# Mutations in a minibinder directed at FliS

The target was FliS, a bacterial flagellar secretion chaperone. Its modelled binding site was a largely helical surface, with a hydrophobic patch bordered by charged side chains.

Target sequence: MYQTGIHQALNQYRDAGARAEASDANPHRLIQMLFEGALERIAVARGAMQQGDKAVKGERISRAIDIVEGLRAHLDMEKGGDVAANLESLYEYMARRLMEANLRDDVAALDEVANLLREVKAGWDAIPEQLAAEAGRG

Starting minibinder, 89 residues: SMREILERIERMWRSGKEEAADHLAFVILKLQRGNPEEARETVREFKEMVDRGEVSPDEFREFREVVREIVREFGLSDEVFRELFRGVQ

Here is the predicted structure of the unmutated complex.
């Protein structure tokens, strides 16, 4: 079970199938769910931080960071231009700010990231599902 | 259909299977971008949570079932599904 041959097999299947199917998928609701998930984890971390529950706080902040980094990695930098570059910088800031909040038990830093996430989510929610599907093909 | 898969993921989220639902969402997104190796990493990360006891084995079983449906919806073979889970059992 050598790793090199497996990598090649996965690349071949990616090229043959996933691109055709993926072009029709509409990720609009998926991304809404990810924003909601990040916000919920930050809210739970906030409460845990105030209760001194460092284990729950750390775990929830780590999961929120994972979601934000996943959203950053999903950005289409080639099609998104300056908007995608600005969002990338904002997601990177959010992840860094969450790490700082965890280190310092800084509730205000958690609230700052939650507010930023709500603003980005509001912009995402304002895009009609039909328009988002057309832009995704773009 | 992808709509049915998305509805299932949302139900999992609402029923308290939040970690599985989030990882499933990322598997879909990474496959949409043509990144199957990153999708495999997502599967591995979720299994590590299960191994640490942070997620139940029942939640992992449902995650695995939904990944199979996702792979089929992308027109990928069962071999790709098995490769996503290689060494993760």
């Amino acid at each position: 079970m050598y790793q090199t041959g497996i990598h090649q097999a996965l690349n071949q299947y990616r090229d043959a199938g996933a691109r055709a199917e993926a072009s029709d998928a509409n990720p609009h609701r998926l991304i809404q769910m990810l924003f909601e998930g990040a916000l919920e984890r930050i809210a739970v971390a906030r409460g845990a931080m105030q209760q001194g529950d460092k284990a729950v706080k750390g775990e929830r902040i780590s999961r929120a960071i994972d979601i934000v980094e996943g959203l950053r990695a999903h950005l289409d930098m080639e099609k998104g231009g300056d908007v995608a570059a600005n969002l990338e910088s904002l997601y990177e800031y959010m992840a860094r700010r969450l790490m700082e909040a965890n280190l310092r038990d800084d509730v205000a830093a958690l609230d700052e990231v939650a507010n930023l996430l709500r603003e980005v989510k509001a912009g995402w929610d304002a895009i009609p599902e039909q328009l988002a599907a057309e832009a995704g093909r773009g | 259909s992808m709509r049915e898969i998305l509805e299932r993921i949302e139900r999992m989220w609402r029923s308290g299977k939040e970690e599985a639902a989030d990882h499933l969402a990322f598997v879909i997104l990474k496959l949409q971008r043509g990144n199957p190796e990153e999708a495999r990493e997502t599967v591995r990360e979720f299994k590590e949570m299960v191994d640490r006891g942070e997620v139940s084995p029942d939640e992992f079983r449902e995650f695995r079932e939904v990944v199979r449906e996702i792979v089929r919806e992308f027109g990928l073979s069962d071999e790709v599904f098995r490769e996503l889970f290689r060494g993760v059992q």

All structures and binding outcomes described here were computed rather than measured. In the starting model, binder helix 2 lay across target Leu30, Leu34 and Ile67, while helix 1 met the region around target Met33. Each design was made from the running best, initially the starting sequence, and compared with it. All mutations were in the binder.

## p.Phe26Leu

With p.Phe26Leu, the predicted complex seemed more loosely bound. Phe26, in helix 2, had rested against target Leu34, Ile67 and Gly70. The smaller leucine may have filled this hydrophobic surface less well than the aromatic ring, but the mutant could not be placed reliably, leaving its contacts unknown. The starting sequence remained the running best.

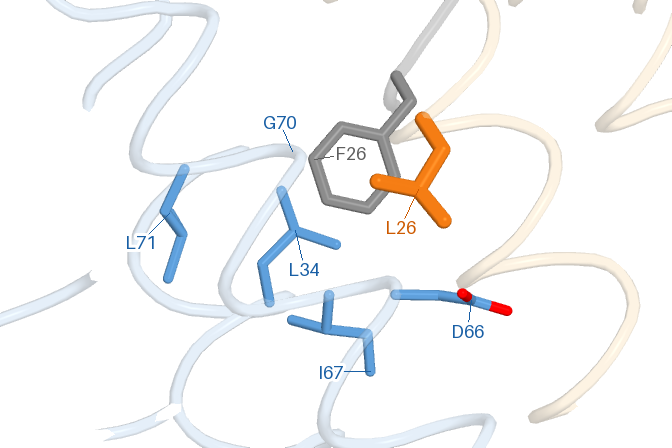
p.Phe26Leu, with the old side chain in gray, the new one in orange, and target residues including Leu34, Ile67 and Gly70 in blue. Here and below, any dashes link polar atoms that lie close in one sampled model; the description keeps to bonds found in a majority of the models.

## p.Glu18Tyr/p.Arg86Ser

As for p.Glu18Tyr/p.Arg86Ser, the design was predicted to bind worse. In helix 2, Glu18 had formed a salt bridge with target Arg60 despite lying near target Glu40; Tyr18 instead leaned on target Arg41. In a binder loop, Ser86 lost the hydrogen bond that arginine had made to target Gln3. Either lost polar contact could have mattered, and neither mutation was kept.

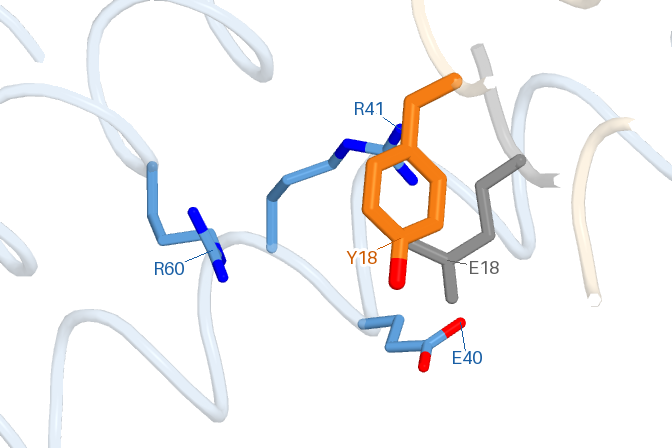
p.Glu18Tyr beside target Glu40, Arg41 and Arg60.

## p.Glu37Asp

The p.Glu37Asp mutation left predicted affinity about the same. Glu37, in helix 3, had only grazed target His7, and the shorter aspartate made no stable contact, consistent with a peripheral position. The salt bridge from binder Arg33 to target Asp76 also disappeared without evident cost. The running best was unchanged.

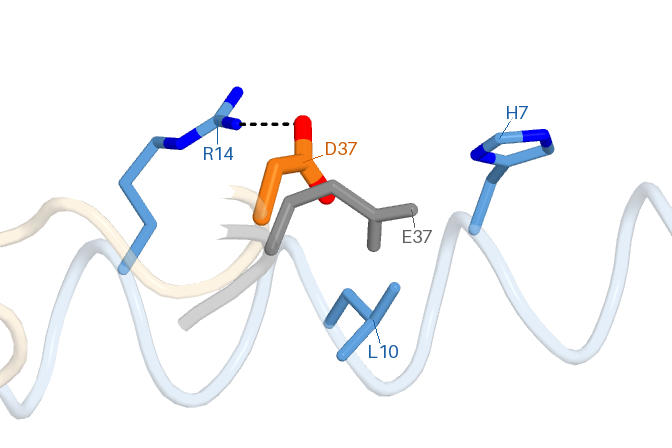
p.Glu37Asp with target His7, Leu10 and Arg14.

## p.Trp13Arg

In this model, p.Trp13Arg appeared to leave the binder better at binding the target. Trp13, in helix 1, had lain against target Glu36. Arginine preserved that contact and added salt bridges to target Glu36 and Glu40, which probably outweighed its proximity to the like charge of target Arg29. Among other adjustments, binder Leu29 gained contact with target Pro27. This design became the running best.

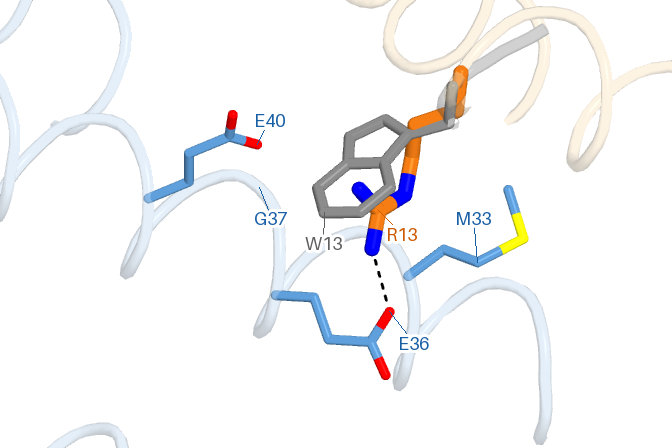
p.Trp13Arg near target Met33, Glu36 and Glu40.

## p.Asp22Glu/p.Gln32Asp

Here p.Asp22Glu/p.Gln32Asp kept predicted binding roughly steady. Both positions lay in helix 2. Glu22 retained the contact with target Leu34 and the salt bridge to target Arg41, suggesting that either acid could serve. Gln32 had rested on target Ala25, whereas Asp32 only brushed target Ser23. The pair was not carried forward.

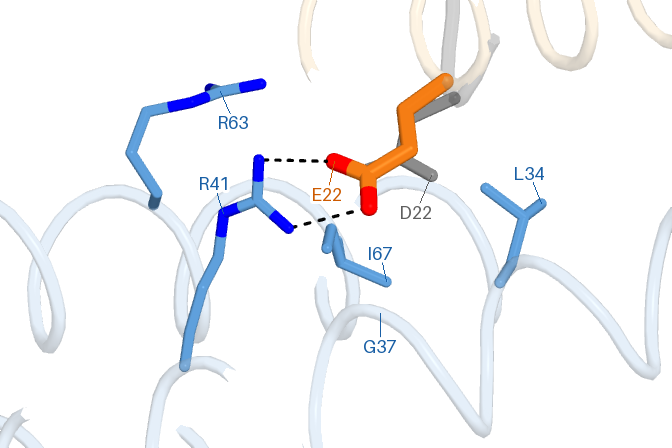
p.Asp22Glu with target Leu34, Arg41 and Ile67.

## p.Arg33Gln

With p.Arg33Gln, the modelled complex seemed less tightly bound. Arg33, at the end of helix 2, had hydrogen-bonded to the backbone of target His74 and Leu75 and lain against His74 and Asp76. The shorter, neutral glutamine engaged only His74, and backbone hydrogen bonds from nearby binder residues to target Tyr13 were lost. Arginine's reach may have helped to seat this end of the helix, and it was retained.

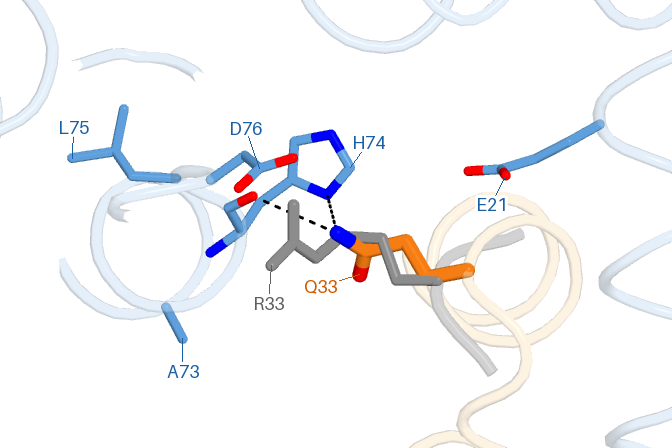
p.Arg33Gln beside target His74, Leu75 and Asp76.

## p.Leu6Met/p.Glu10Leu

As for p.Leu6Met/p.Glu10Leu, the design was expected to bind about as well as before. In helix 1, Met6 touched target Leu30 as leucine had. Leu10 kept the contact with target Met33 but exchanged a salt bridge to target Arg29 for nonpolar contact with the same residue. The added packing may have offset the lost charge pair. Neither mutation was adopted.

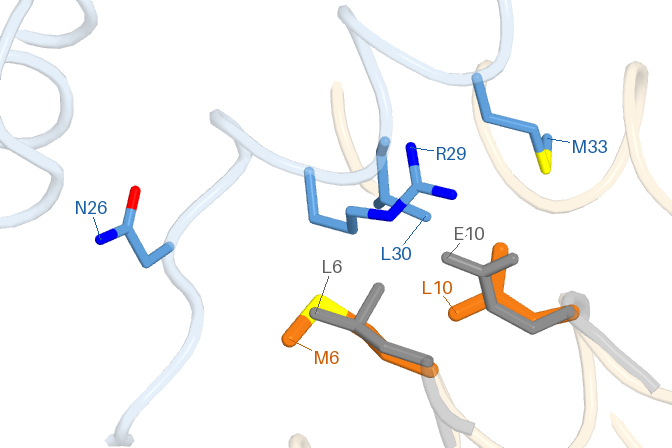
p.Leu6Met/p.Glu10Leu with target Arg29, Leu30 and Met33.

## p.Asp22Leu

The p.Asp22Leu mutation severely compromised predicted affinity. Leucine still touched target Leu34 but could not form aspartate's salt bridge to target Arg41. Binder Glu18 paired with that arginine instead, evidently without compensating, and binder Ala25 lost contact with target Leu34. Given the earlier tolerance of glutamate, position 22 appeared to need a negative charge. Asp22 stayed.

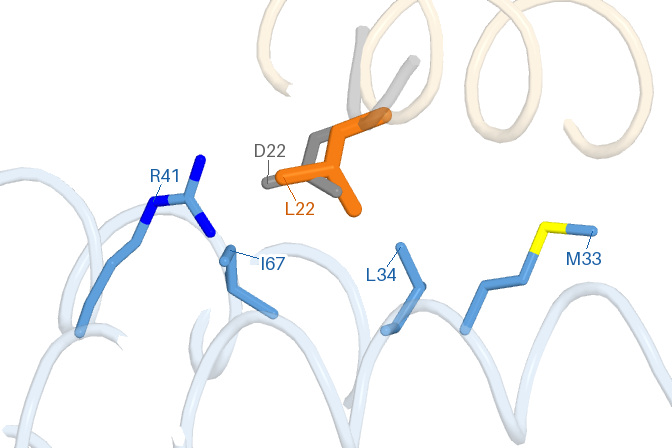
p.Asp22Leu near target Leu34, Arg41 and Ile67.

## p.Arg3Ile/p.Glu54Asp

In this model, p.Arg3Ile/p.Glu54Asp appeared to leave the binder worse at binding the target. Position 3, in helix 1, had no stable target contact before or after, and shortening loop residue 54 removed a close approach to the like charge of target Glu59. These local changes did not explain the result. Indirect losses, including the salt bridge from binder Arg13 to target Glu36, may have contributed. Both mutations were dropped.

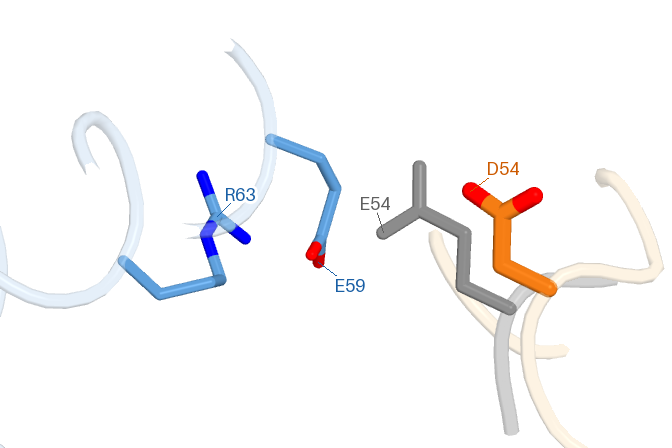
p.Glu54Asp with target Glu59 and Arg63.

## p.Glu19Asp

Here p.Glu19Asp raised predicted binding. The shorter acid in helix 2 kept the salt bridge to target Arg41, although it lost contact with target Arg63 and lay near the like charge of target Glu59. The binder shifted, bringing its Asp22 against target Ile67 and its Glu54 into a salt bridge with Arg63, while giving up some contacts with target Tyr13. The benefit may have come from this repositioning. The mutation joined p.Trp13Arg in the running best.

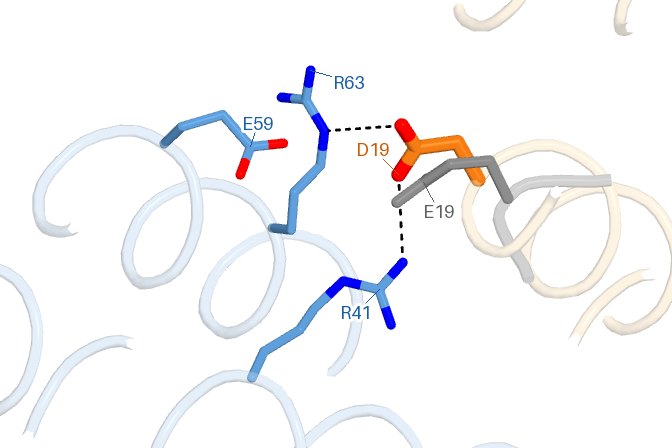
p.Glu19Asp beside target Arg41, Glu59 and Arg63.

## p.Lys30Phe/p.Phe74Leu

With p.Lys30Phe/p.Phe74Leu, the predicted complex seemed more tightly bound. Neither original residue had made stable target contact. Phe30, in helix 2, settled against target Ala73 and His74 and made a backbone hydrogen bond to target Tyr13. Binder Leu74, in helix 4, only skimmed target Ala16 and Ala20. The pose shifted again, and binder Phe26 reached target Leu71. Added aromatic packing was a plausible explanation, but the mutations were not tested separately. Both entered the running best.

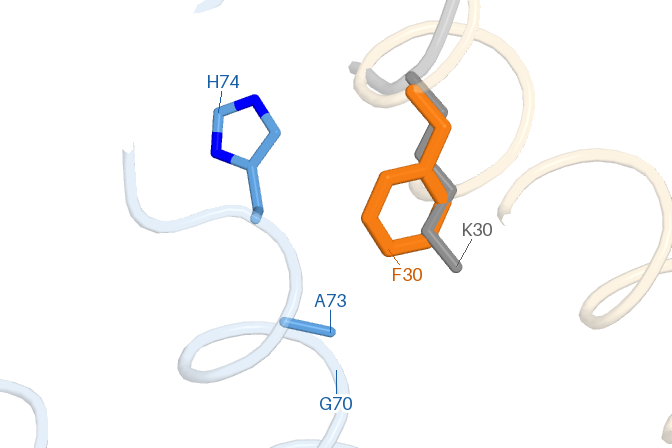
p.Lys30Phe with target Gly70, Ala73 and His74.

## p.Leu29Val

As for p.Leu29Val, the binder ended up binding far worse in the prediction. Leu29, in helix 2, had nestled among target Pro27, Leu30, Ile31 and His74. Valine no longer reached Pro27 or Ile31, and binder Phe26 lost contact with target Leu71. Hydrophobicity alone seemed insufficient: valine is shorter, and its β-branching is also less suited to a helix. Leu29 was retained.

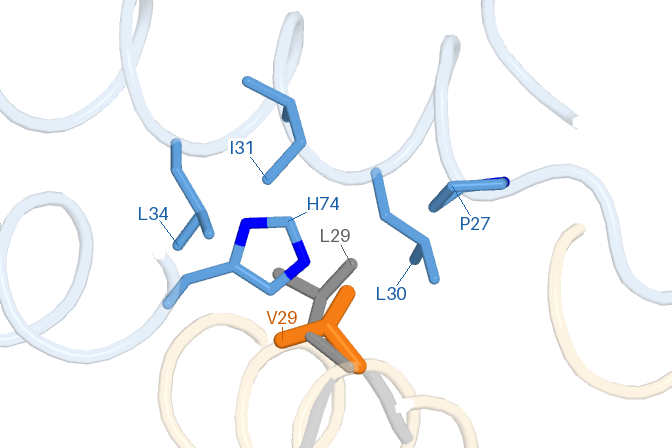
p.Leu29Val among target Pro27, Leu30, Ile31 and His74.

## p.Asp19Met

The p.Asp19Met mutation compromised computed affinity. Methionine lay against target Arg63 and removed the like-charge approach to target Glu59, but it forfeited the salt bridge to target Arg41. That bridge, which both acids had formed, appeared to be worth more than either gain. The running best kept Asp19.

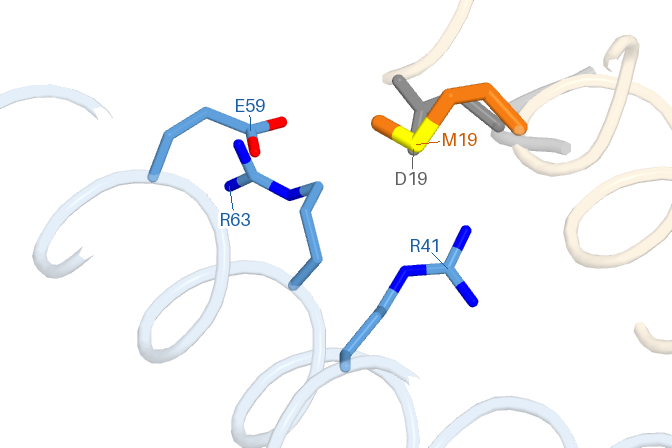
p.Asp19Met near target Arg41, Glu59 and Arg63.

## p.Arg14Lys/p.Asn35Glu

In this model, p.Arg14Lys/p.Asn35Glu appeared to leave the binder no better or worse at binding the target. Neither basic residue at position 14, in helix 1, engaged the target stably. Loop residue 35 grazed target Tyr13 before and after, with glutamate also brushing target Ala73. Such marginal contacts probably contributed little, and the pair was not kept.

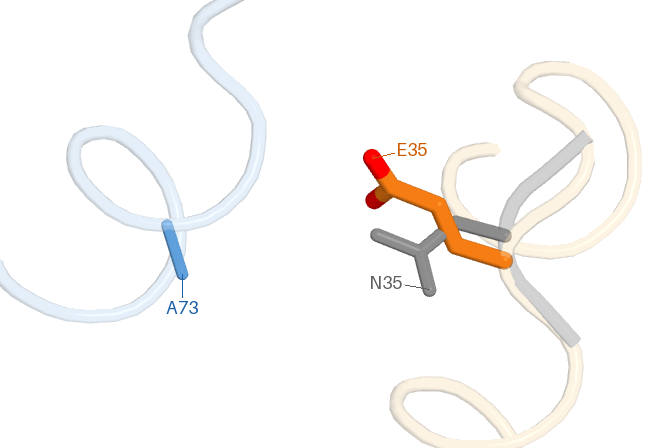
p.Asn35Glu beside target Ala73.

## p.Met2Phe/p.Leu29Val

Here p.Met2Phe/p.Leu29Val lowered predicted binding. Phe2, in helix 1, rested on target Ala25 as methionine had, while Val29 again failed to reach target Pro27 and Ile31. Binder Arg33 gained a hydrogen bond to the backbone of target Leu75 and a salt bridge to target Asp76. The decline was milder than with p.Leu29Val alone, so Phe2 may have partly compensated. Neither mutation was carried forward.

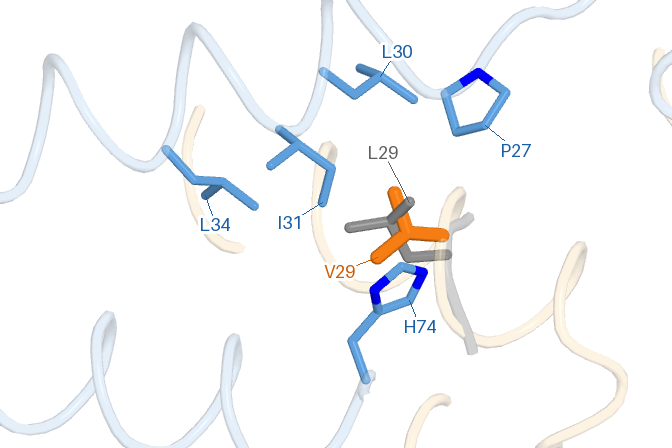
p.Leu29Val with target Pro27, Leu30, Ile31 and His74.

## p.Asp22Trp/p.Arg33Ala

With p.Asp22Trp/p.Arg33Ala, the predicted complex seemed far more loosely bound. The bulky Trp22 lay against target Asp66 and Ile67 but lost the contact with target Leu34 and the salt bridge to target Arg41. Ala33 scarcely reached target His74, giving up hydrogen bonds to target Tyr13 and His74 and contact with target Asp76. Removing the charge at either position had been unfavorable earlier, so both mutations may have contributed. Neither was kept.

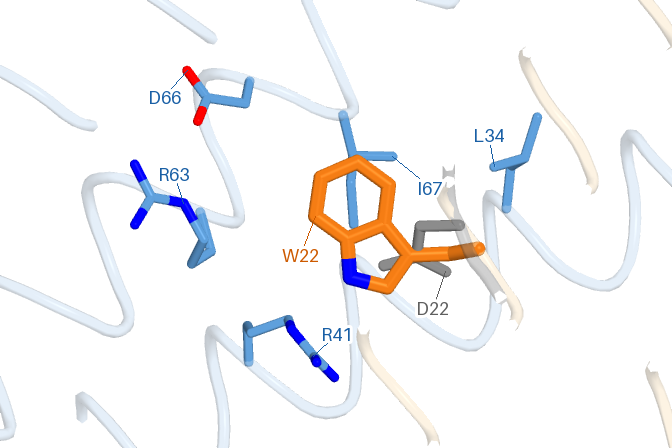
p.Asp22Trp near target Leu34, Arg41, Asp66 and Ile67.

## The resulting binder and the preferences of the site

The best design overall carried p.Trp13Arg/p.Glu19Asp/p.Lys30Phe/p.Phe74Leu. It was predicted to bind far better than the starting sequence, and its interface was modelled with confidence.

Final sequence: SMREILERIERMRRSGKEDAADHLAFVILFLQRGNPEEARETVREFKEMVDRGEVSPDEFREFREVVREIVRELGLSDEVFRELFRGVQ

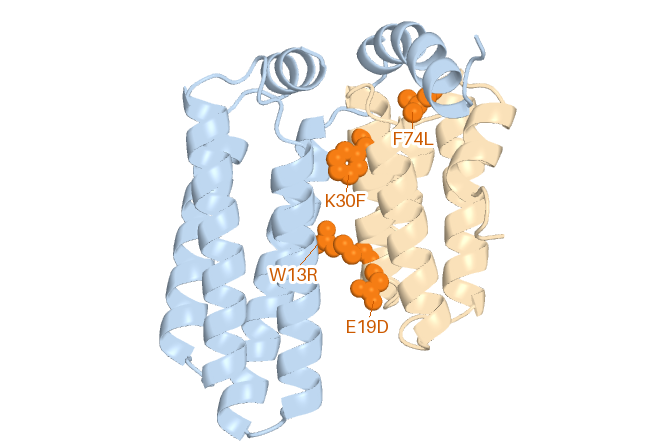
The whole final complex, with the target in pale blue, the binder in pale orange, and side chains that differ from the start as orange spheres.

The predictions favored an interface carried by binder helix 2, with large hydrophobic side chains at its center: phenylalanine at position 26 against target Leu34, Ile67, Gly70 and Leu71, and leucine at 29 reaching target Pro27 and Ile31. Phenylalanine at 30 extended this surface to target Ala73 and His74, although it was assessed only together with binder Leu74.

Around this center, the predictions favored complementary charges. These were acids at binder positions 19 and 22 facing target Arg41, with aspartate preferred at 19, and arginine at 13 facing target Glu36. Arginine was also favored at 33, where it reached target His74 and Asp76. The mutations tried at binder positions 6, 10, 14, 32, 35 and 37, mostly in pairs, made little difference. The changes to avoid, according to the models, were smaller side chains at 26 or 29, hydrophobic replacements for the acids at 19 or 22, and shorter, neutral residues at 33.